Engineer: The target is a bacterial CENP-V/GFA domain-containing protein.

Target sequence: MIEAECRCGAVGLEIEGSPVFQVYCHCSDCQLAHGAAYALNAVYAADAVQVIRGAPASGQVRTTPRMRCGACGTHLFTEVAVAGLRSLNAYLLPKEQFAPQFHLHCEDAVLPVVDDLPHYRRLPAAFGGSDDVVDW

Starting binder: QTKAEVKEELKFQALRRIFRAPDSPELYDLSRRFFKIYSKDTLSDADFAEMRSILRQQEALIN

Here is the predicted structure of the unmutated complex.
């Protein structure tokens, strides 16, 4: 069990268990929402990520609300209700616990990352994609 | 095939169904229940059976 909080401490989270999967996401929505080249997502069962203090603010871009602290703006998690998952901002975790397994939406990347992980152009087949990869 | 390998395969089967099915309150409930079981430290034979039952119910929402 891990306790985490936004930068200012107004919103507190409790995270239980292990993530379902962990990824780098290069999609343009993540770039815009985080102001970053890519997002570090640790994806959990929705019930494994609980708000224990405060109330996050919701920002809706498409079908997935992005939850953040209304006071300091820290991105906390994205609600993926259709899948019963919450995609946690992995910077809220101890650094040693983020172990990404692949890269998503590499077609939108502004900063290619050369590593040994699969670099999916969009999505793996398990997520309804084609398993196409980019060559970085 | 080990229980860990089966658990991982069932995860991907659930995700494929979720991304194929139309959005609905029923799908949201099934998906949440699946990953609540999936996230337990140890899965019993009954847990695996319930996960497979959820997969069948998800499949029914596709067609």
């Amino acid at each position: 069990m891990i306790e985490a909080e936004c930068r200012c401490g107004a919103v507190g989270l409790e995270i239980e268990g292990s993530p379902v999967f962990q990824v780098y996401c290069h999609c343009s929505d993540c770039q815009l929402a985080h102001g970053a080249a890519y997002a570090l997502n640790a994806v959990y069962a929705a019930d494994a990520v609980q708000v224990i203090r405060g109330a996050p603010a919701s920002g809706q871009v498409r079908t997935t609300p992005r939850m953040r602290c209304g006071a300091c703006g820290t991105h906390l998690f994205t609600e993926v209700a259709v899948a019963g998952l919450r995609s946690l901002n992995a910077y809220l975790l101890p650094k040693e616990q983020f172990a990404p397994q692949f890269h998503l939406h590499c077609e939108d990347a502004v900063l290619p990352v050369v590593d040994d992980l699969p670099h999916y152009r969009r999505l793996p087949a398990a997520f309804g994609g084609s398993d196409d990869v980019v060559d970085w | 095939q080990t229980k860990a390998e089966v658990k991982e395969e069932l995860k991907f089967q659930a995700l494929r169904r979720i991304f194929r099915a139309p959005d609905s309150p029923e799908l949201y409930d099934l998906s949440r229940r699946f990953f609540k079981i999936y996230s337990k430290d140890t899965l019993s034979d009954a847990d695996f059976a319930e996960m497979r039952s959820i997969l069948r119910q998800q499949e029914a929402l596709i067609n």

Analyst: All structures and binding outcomes here are computed predictions, not laboratory measurements.

Engineer: Does the binder bind the target better with R32E, in its second helix?

Analyst: No, it is predicted to bind far worse. Binder R32 rests against target D47 and forms a salt bridge with it. Glutamate would put like charges together, a plausible cause, though the variant cannot be placed on the target with confidence. The starting design remains the reference, meaning the best so far.

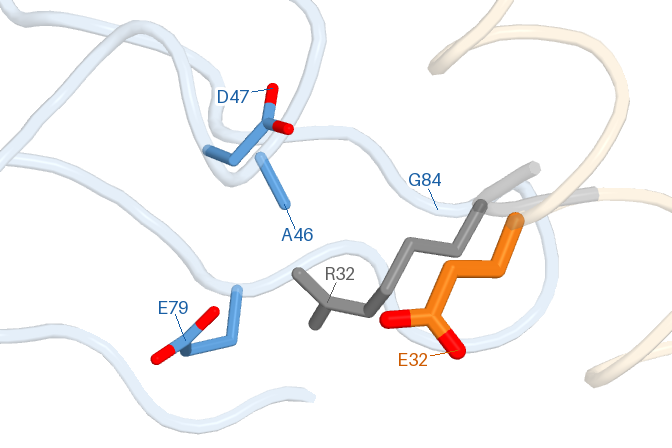
Binder swap R32E, with the old side chain gray, the new one orange, and target A46, D47, E79 and G84 blue. These views use one predicted model apiece and draw its polar contacts as dashes; the text counts only contacts that most of the models share.

Engineer: Would F19A, in the first helix, compromise the binder's hold?

Analyst: Unlikely; the hold is predicted to tighten, and this design becomes the reference. Binder F19 lies against F127 in a target loop, whereas alanine only grazes target F127 and G128. Less contact does not itself explain a gain, but the large ring may crowd that loop.

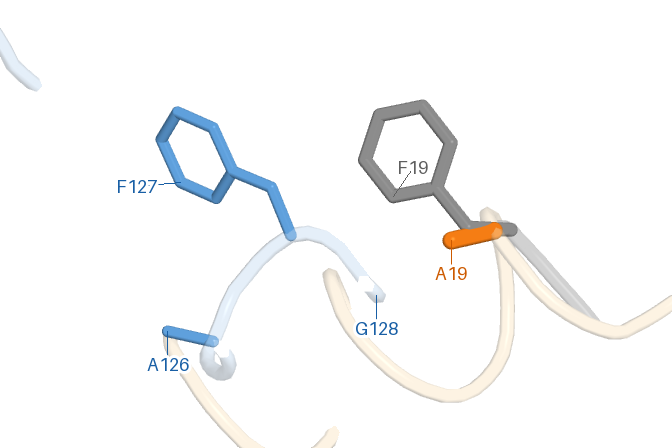
Binder swap F19A with target A126, F127 and G128.

Engineer: With A19 in place, how do you rate R32Y for binding?

Analyst: Very harmful, by prediction, so R32 stays. The tyrosine touches target A46 and D47 and hydrogen-bonds to D47, but the salt bridge is gone. Together with the glutamate result, this suggests that the position needs a positive charge, for which a neutral hydrogen bond is a poor substitute.

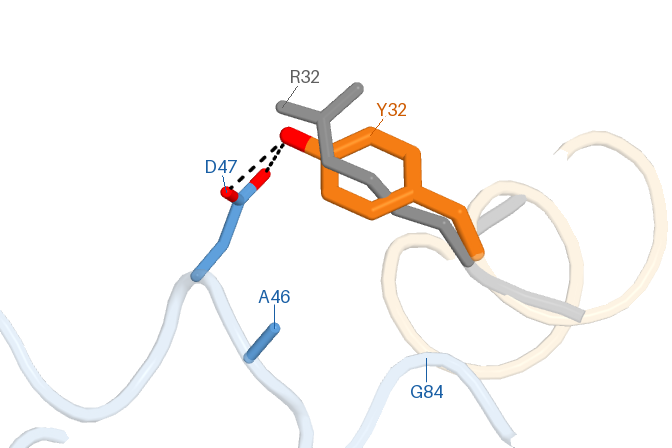
Binder swap R32Y with target A46, D47 and G84.

Engineer: Is the Y28E design worse at binding than the reference?

Analyst: No, they are predicted to be comparable, and the reference stands. From the binder's second helix, glutamate meets target A81 and V82 just as tyrosine does, while binder loop residue D23 gains contact with target V82. The aromatic ring seems dispensable here.

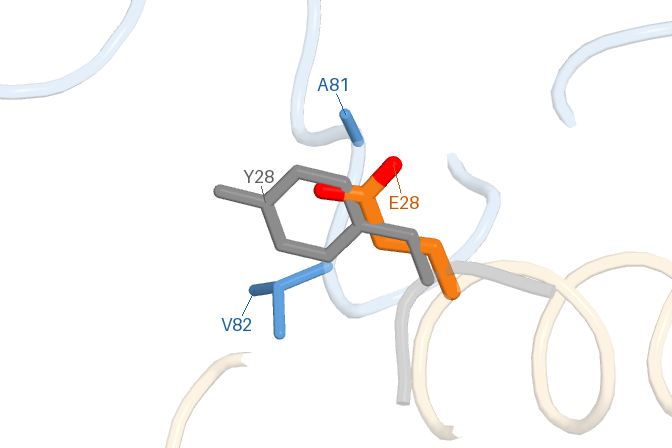
Binder swap Y28E with target A81 and V82.

Engineer: After L15F, does the binder attach better than before?

Analyst: Yes, it is expected to attach better, and L15F joins F19A in the reference. Binder L15, in the first helix, contacts target F21 and F127. Phenylalanine keeps both and also reaches target V20 and L85, although binder L27 loses touch with target V82. The broad, flat ring probably fills this hydrophobic patch more completely.

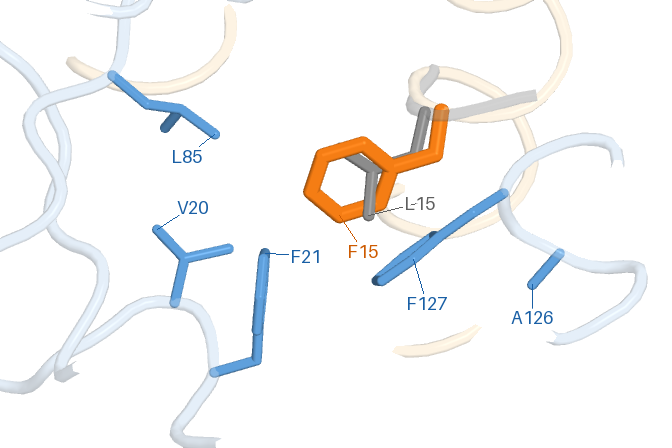
Binder swap L15F with target V20, F21, L85, A126 and F127.

Engineer: Would I18L hurt how the binder sticks?

Analyst: Yes, it is predicted to hurt, so I18 stays. Either side chain at this first-helix position sits against target A83. However, the hydrogen bond from binder S31 moves from the backbone of target V82 to that of A83. Leucine's different branching may shift how the binder seats against this target helix.

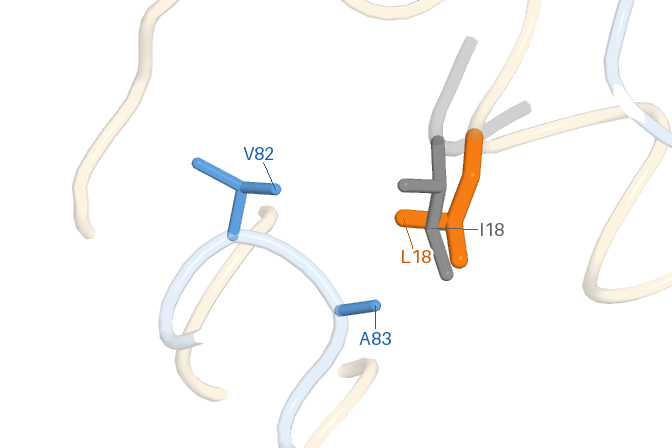
Binder swap I18L with target V82 and A83.

Engineer: Does the binder bind better with F15V?

Analyst: No, predicted binding is far worse, and F15 is kept. Valine still touches target F21 and F127 but loses V20 and L85, presumably because it is too short. Binder K11 picks up target F21, and binder F12 picks up target F21 and F127, yet these contacts evidently do not compensate.

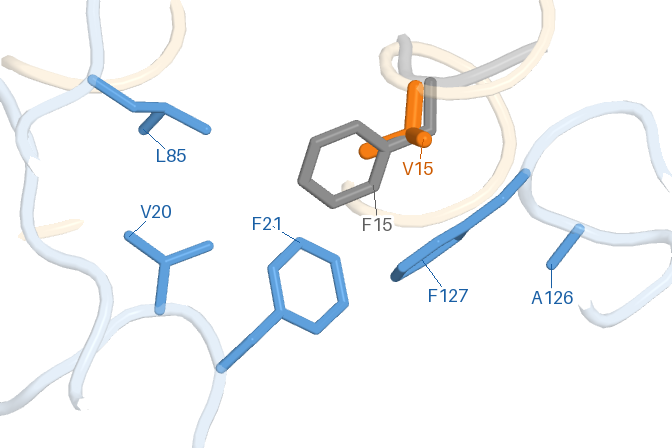
Binder swap F15V with target V20, F21, L85, A126 and F127.

Engineer: Would A19G compromise the hold on the target?

Analyst: Unlikely; the modelled hold stays about the same, so the reference keeps A19. Alanine only brushes target F127 and G128, and glycine makes no lasting contact. There seems to be little to lose, which fits the idea that this position mainly benefits from being small.

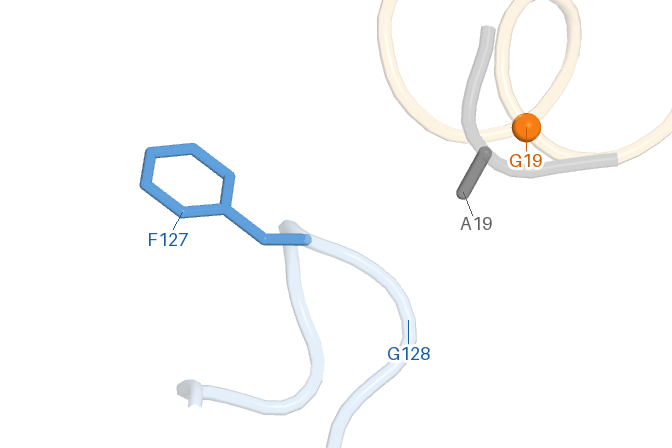
Binder swap A19G with target F127 and G128.

Engineer: Rate F15W as a change to binding.

Analyst: Very harmful, according to the prediction, and the reference is unchanged. Binder F15 nestles among target V20, F21, L85 and F127, while the tryptophan design yields no reliable arrangement from which to read contacts. The double ring may be too bulky for the space that phenylalanine fills.

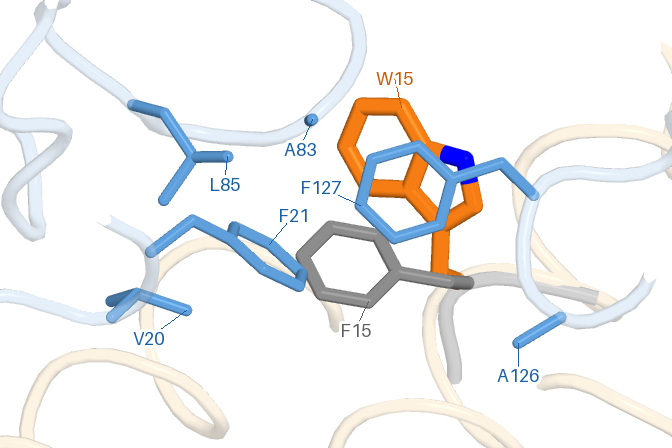
Binder swap F15W with target V20, F21, A83, L85, A126 and F127.

Engineer: Is the K36M design, altered in the second helix, worse than the reference?

Analyst: No, their computed binding is comparable, and K36 stays. The lysine's salt bridge with target D47 gives way to methionine packing against target A45, D47 and A48. Binder D23 gains contact with target V82, binder R32 with target G84, and the backbones of binder S39 and target S18 form a hydrogen bond. Meanwhile, binder S31 loses its bond to target V82. These changes may cancel out, and this salt bridge appears easier to replace than the one from binder R32.

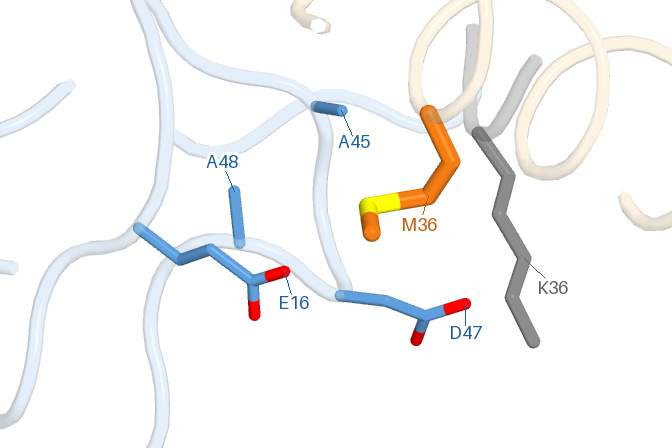
Binder swap K36M with target E16, A45, D47 and A48.

Engineer: Can you say whether the binder attaches better after F15I?

Analyst: It is predicted to attach far less well, so F15 remains. Like valine, isoleucine retains target F21 and F127 but misses V20 and L85. Both residues branch close to the backbone, which also tends to suit helices less well. Hydrophobicity alone appears insufficient without the reach and shape to span this patch.

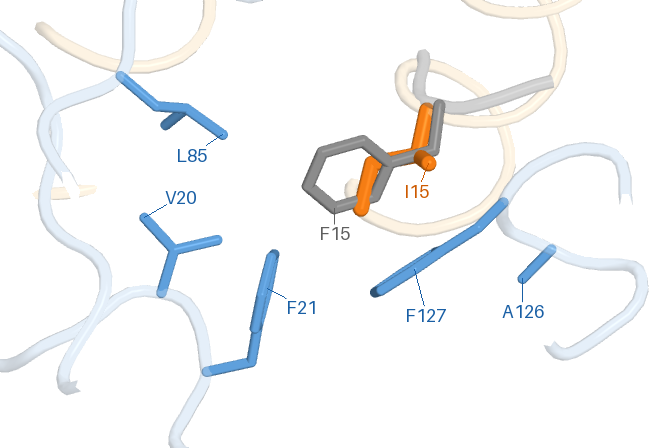
Binder swap F15I with target V20, F21, L85, A126 and F127.

Engineer: Would S39A, in the second helix, hurt how the binder sticks?

Analyst: Yes, it is predicted to hurt badly, and the serine is kept. Binder S39 only skims target V20 and A45, and alanine makes just a glancing contact with target S18. These contacts do not explain so large a loss.

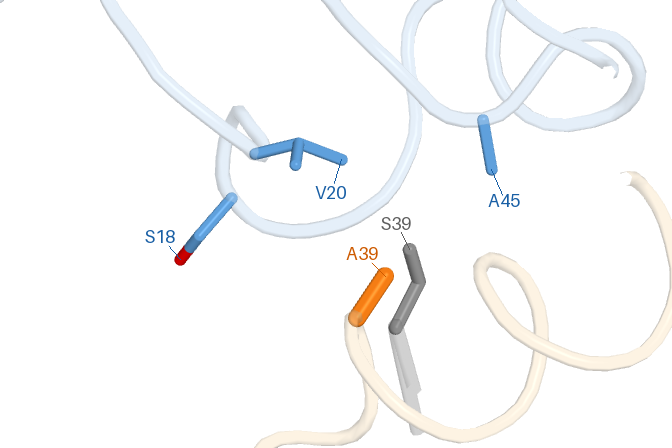
Binder swap S39A with target S18, V20 and A45.

Engineer: Does the binder bind better with Y28R?

Analyst: Yes, predicted binding improves, and the reference now carries Y28R along with L15F and F19A. Tyrosine contacts target A81 and V82, while arginine keeps only A81. Elsewhere, binder D23 and L27 gain contact with target V82, and binder R32 settles against target D47. The benefit may therefore come from the neighbors fitting more closely.

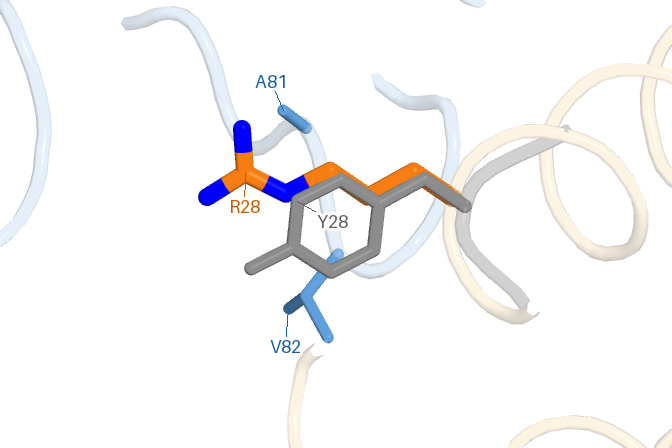
Binder swap Y28R with target A81 and V82.

Engineer: Would R28K compromise the binder's hold?

Analyst: Yes, the hold is expected to weaken, so R28 stays. Both side chains lie against target A81, so the contacts offer no explanation. Since lysine is also positive, and glutamate roughly matches tyrosine, arginine's length or flat guanidinium group may matter more than its charge.

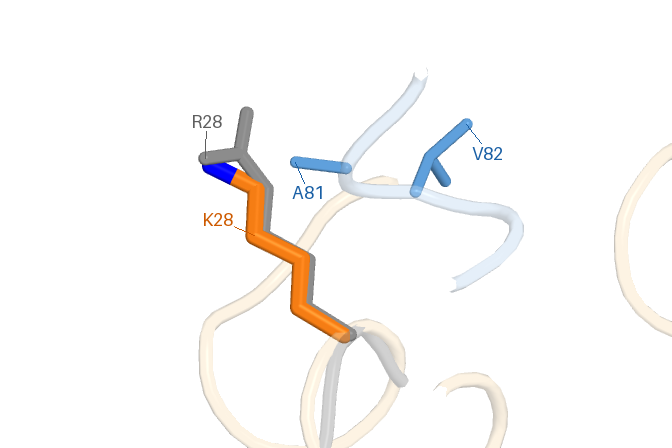
Binder swap R28K with target A81 and V82.

Engineer: How do you rate F12R, in the first helix?

Analyst: Most likely neutral, going by the prediction, and the reference keeps F12. Its ring leans on A126 in the target loop, which arginine scarcely reaches. That contact seems to contribute little.

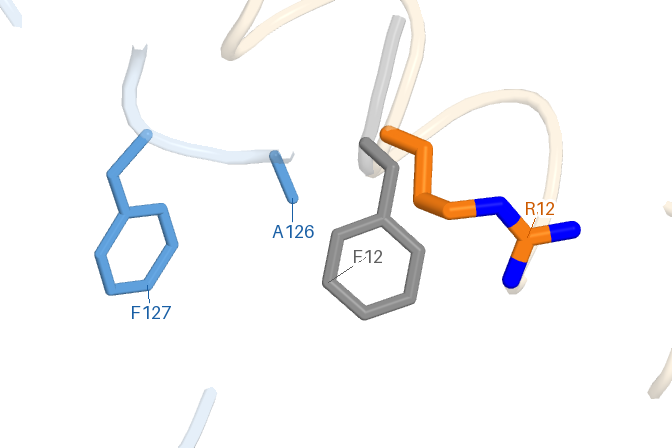
Binder swap F12R with target A126 and F127.

Engineer: Is the F35K design worse at binding than the reference?

Analyst: Yes, it is predicted to be far worse, so F35 is retained. From the binder's second helix, that ring covers V20, A45 and L85 on the target's strands. The lysine design has no dependable placement on the target. A likely reason is that it gives up the ring's packing and brings a charge to a nonpolar surface.

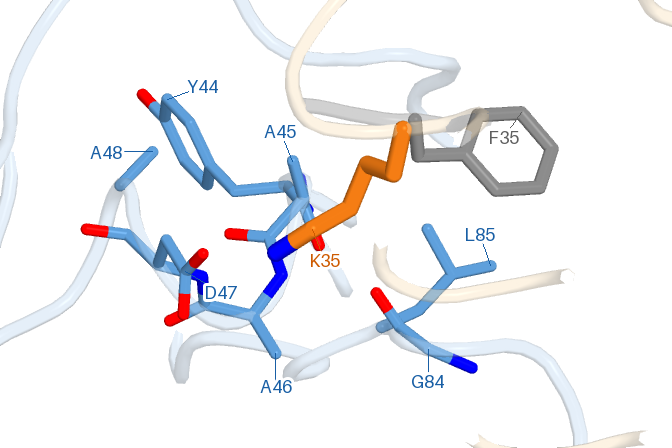
Binder swap F35K laid onto the reference's pose, with target Y44, A45, A46, D47, A48, G84 and L85.

Engineer: Which design is best overall?

Analyst: The one carrying L15F, F19A and Y28R. It is predicted to bind far better than the start, and its modelled interface is confident.

Final binder: QTKAEVKEELKFQAFRRIARAPDSPELRDLSRRFFKIYSKDTLSDADFAEMRSILRQQEALIN

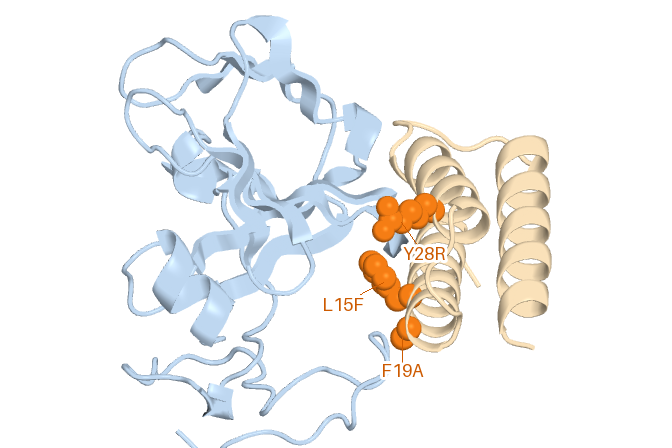
The whole final complex, with the target pale blue, the binder pale orange, and the side chains changed by L15F, F19A and Y28R as orange spheres.

Engineer: What does this target want from a binder?

Analyst: The predictions favor phenylalanines at binder positions 15 and 35, which together cover target V20, F21, A45, L85 and F127. Binder K11 and Y38 also contact target V20, with K11 hydrogen-bonding to its backbone, though neither is tested by a swap. Opposite target D47, they favor arginine at binder position 32, while the second salt bridge, from binder K36, looks replaceable.

Along the target helix at A81 to A83, they favor binder I18 and R28, accompanied by packing from binder D23 and L27 and a hydrogen bond from binder S31 to the backbone of target V82. They also favor a small residue at binder position 19 and, for unclear reasons, serine at 39, while position 12 tolerates arginine.

In the binder, the predictions argue against valine, isoleucine or tryptophan at 15, phenylalanine at 19, glutamate or tyrosine at 32, and lysine at 35. Even the conservative swaps I18L, R28K and S39A weaken predicted binding.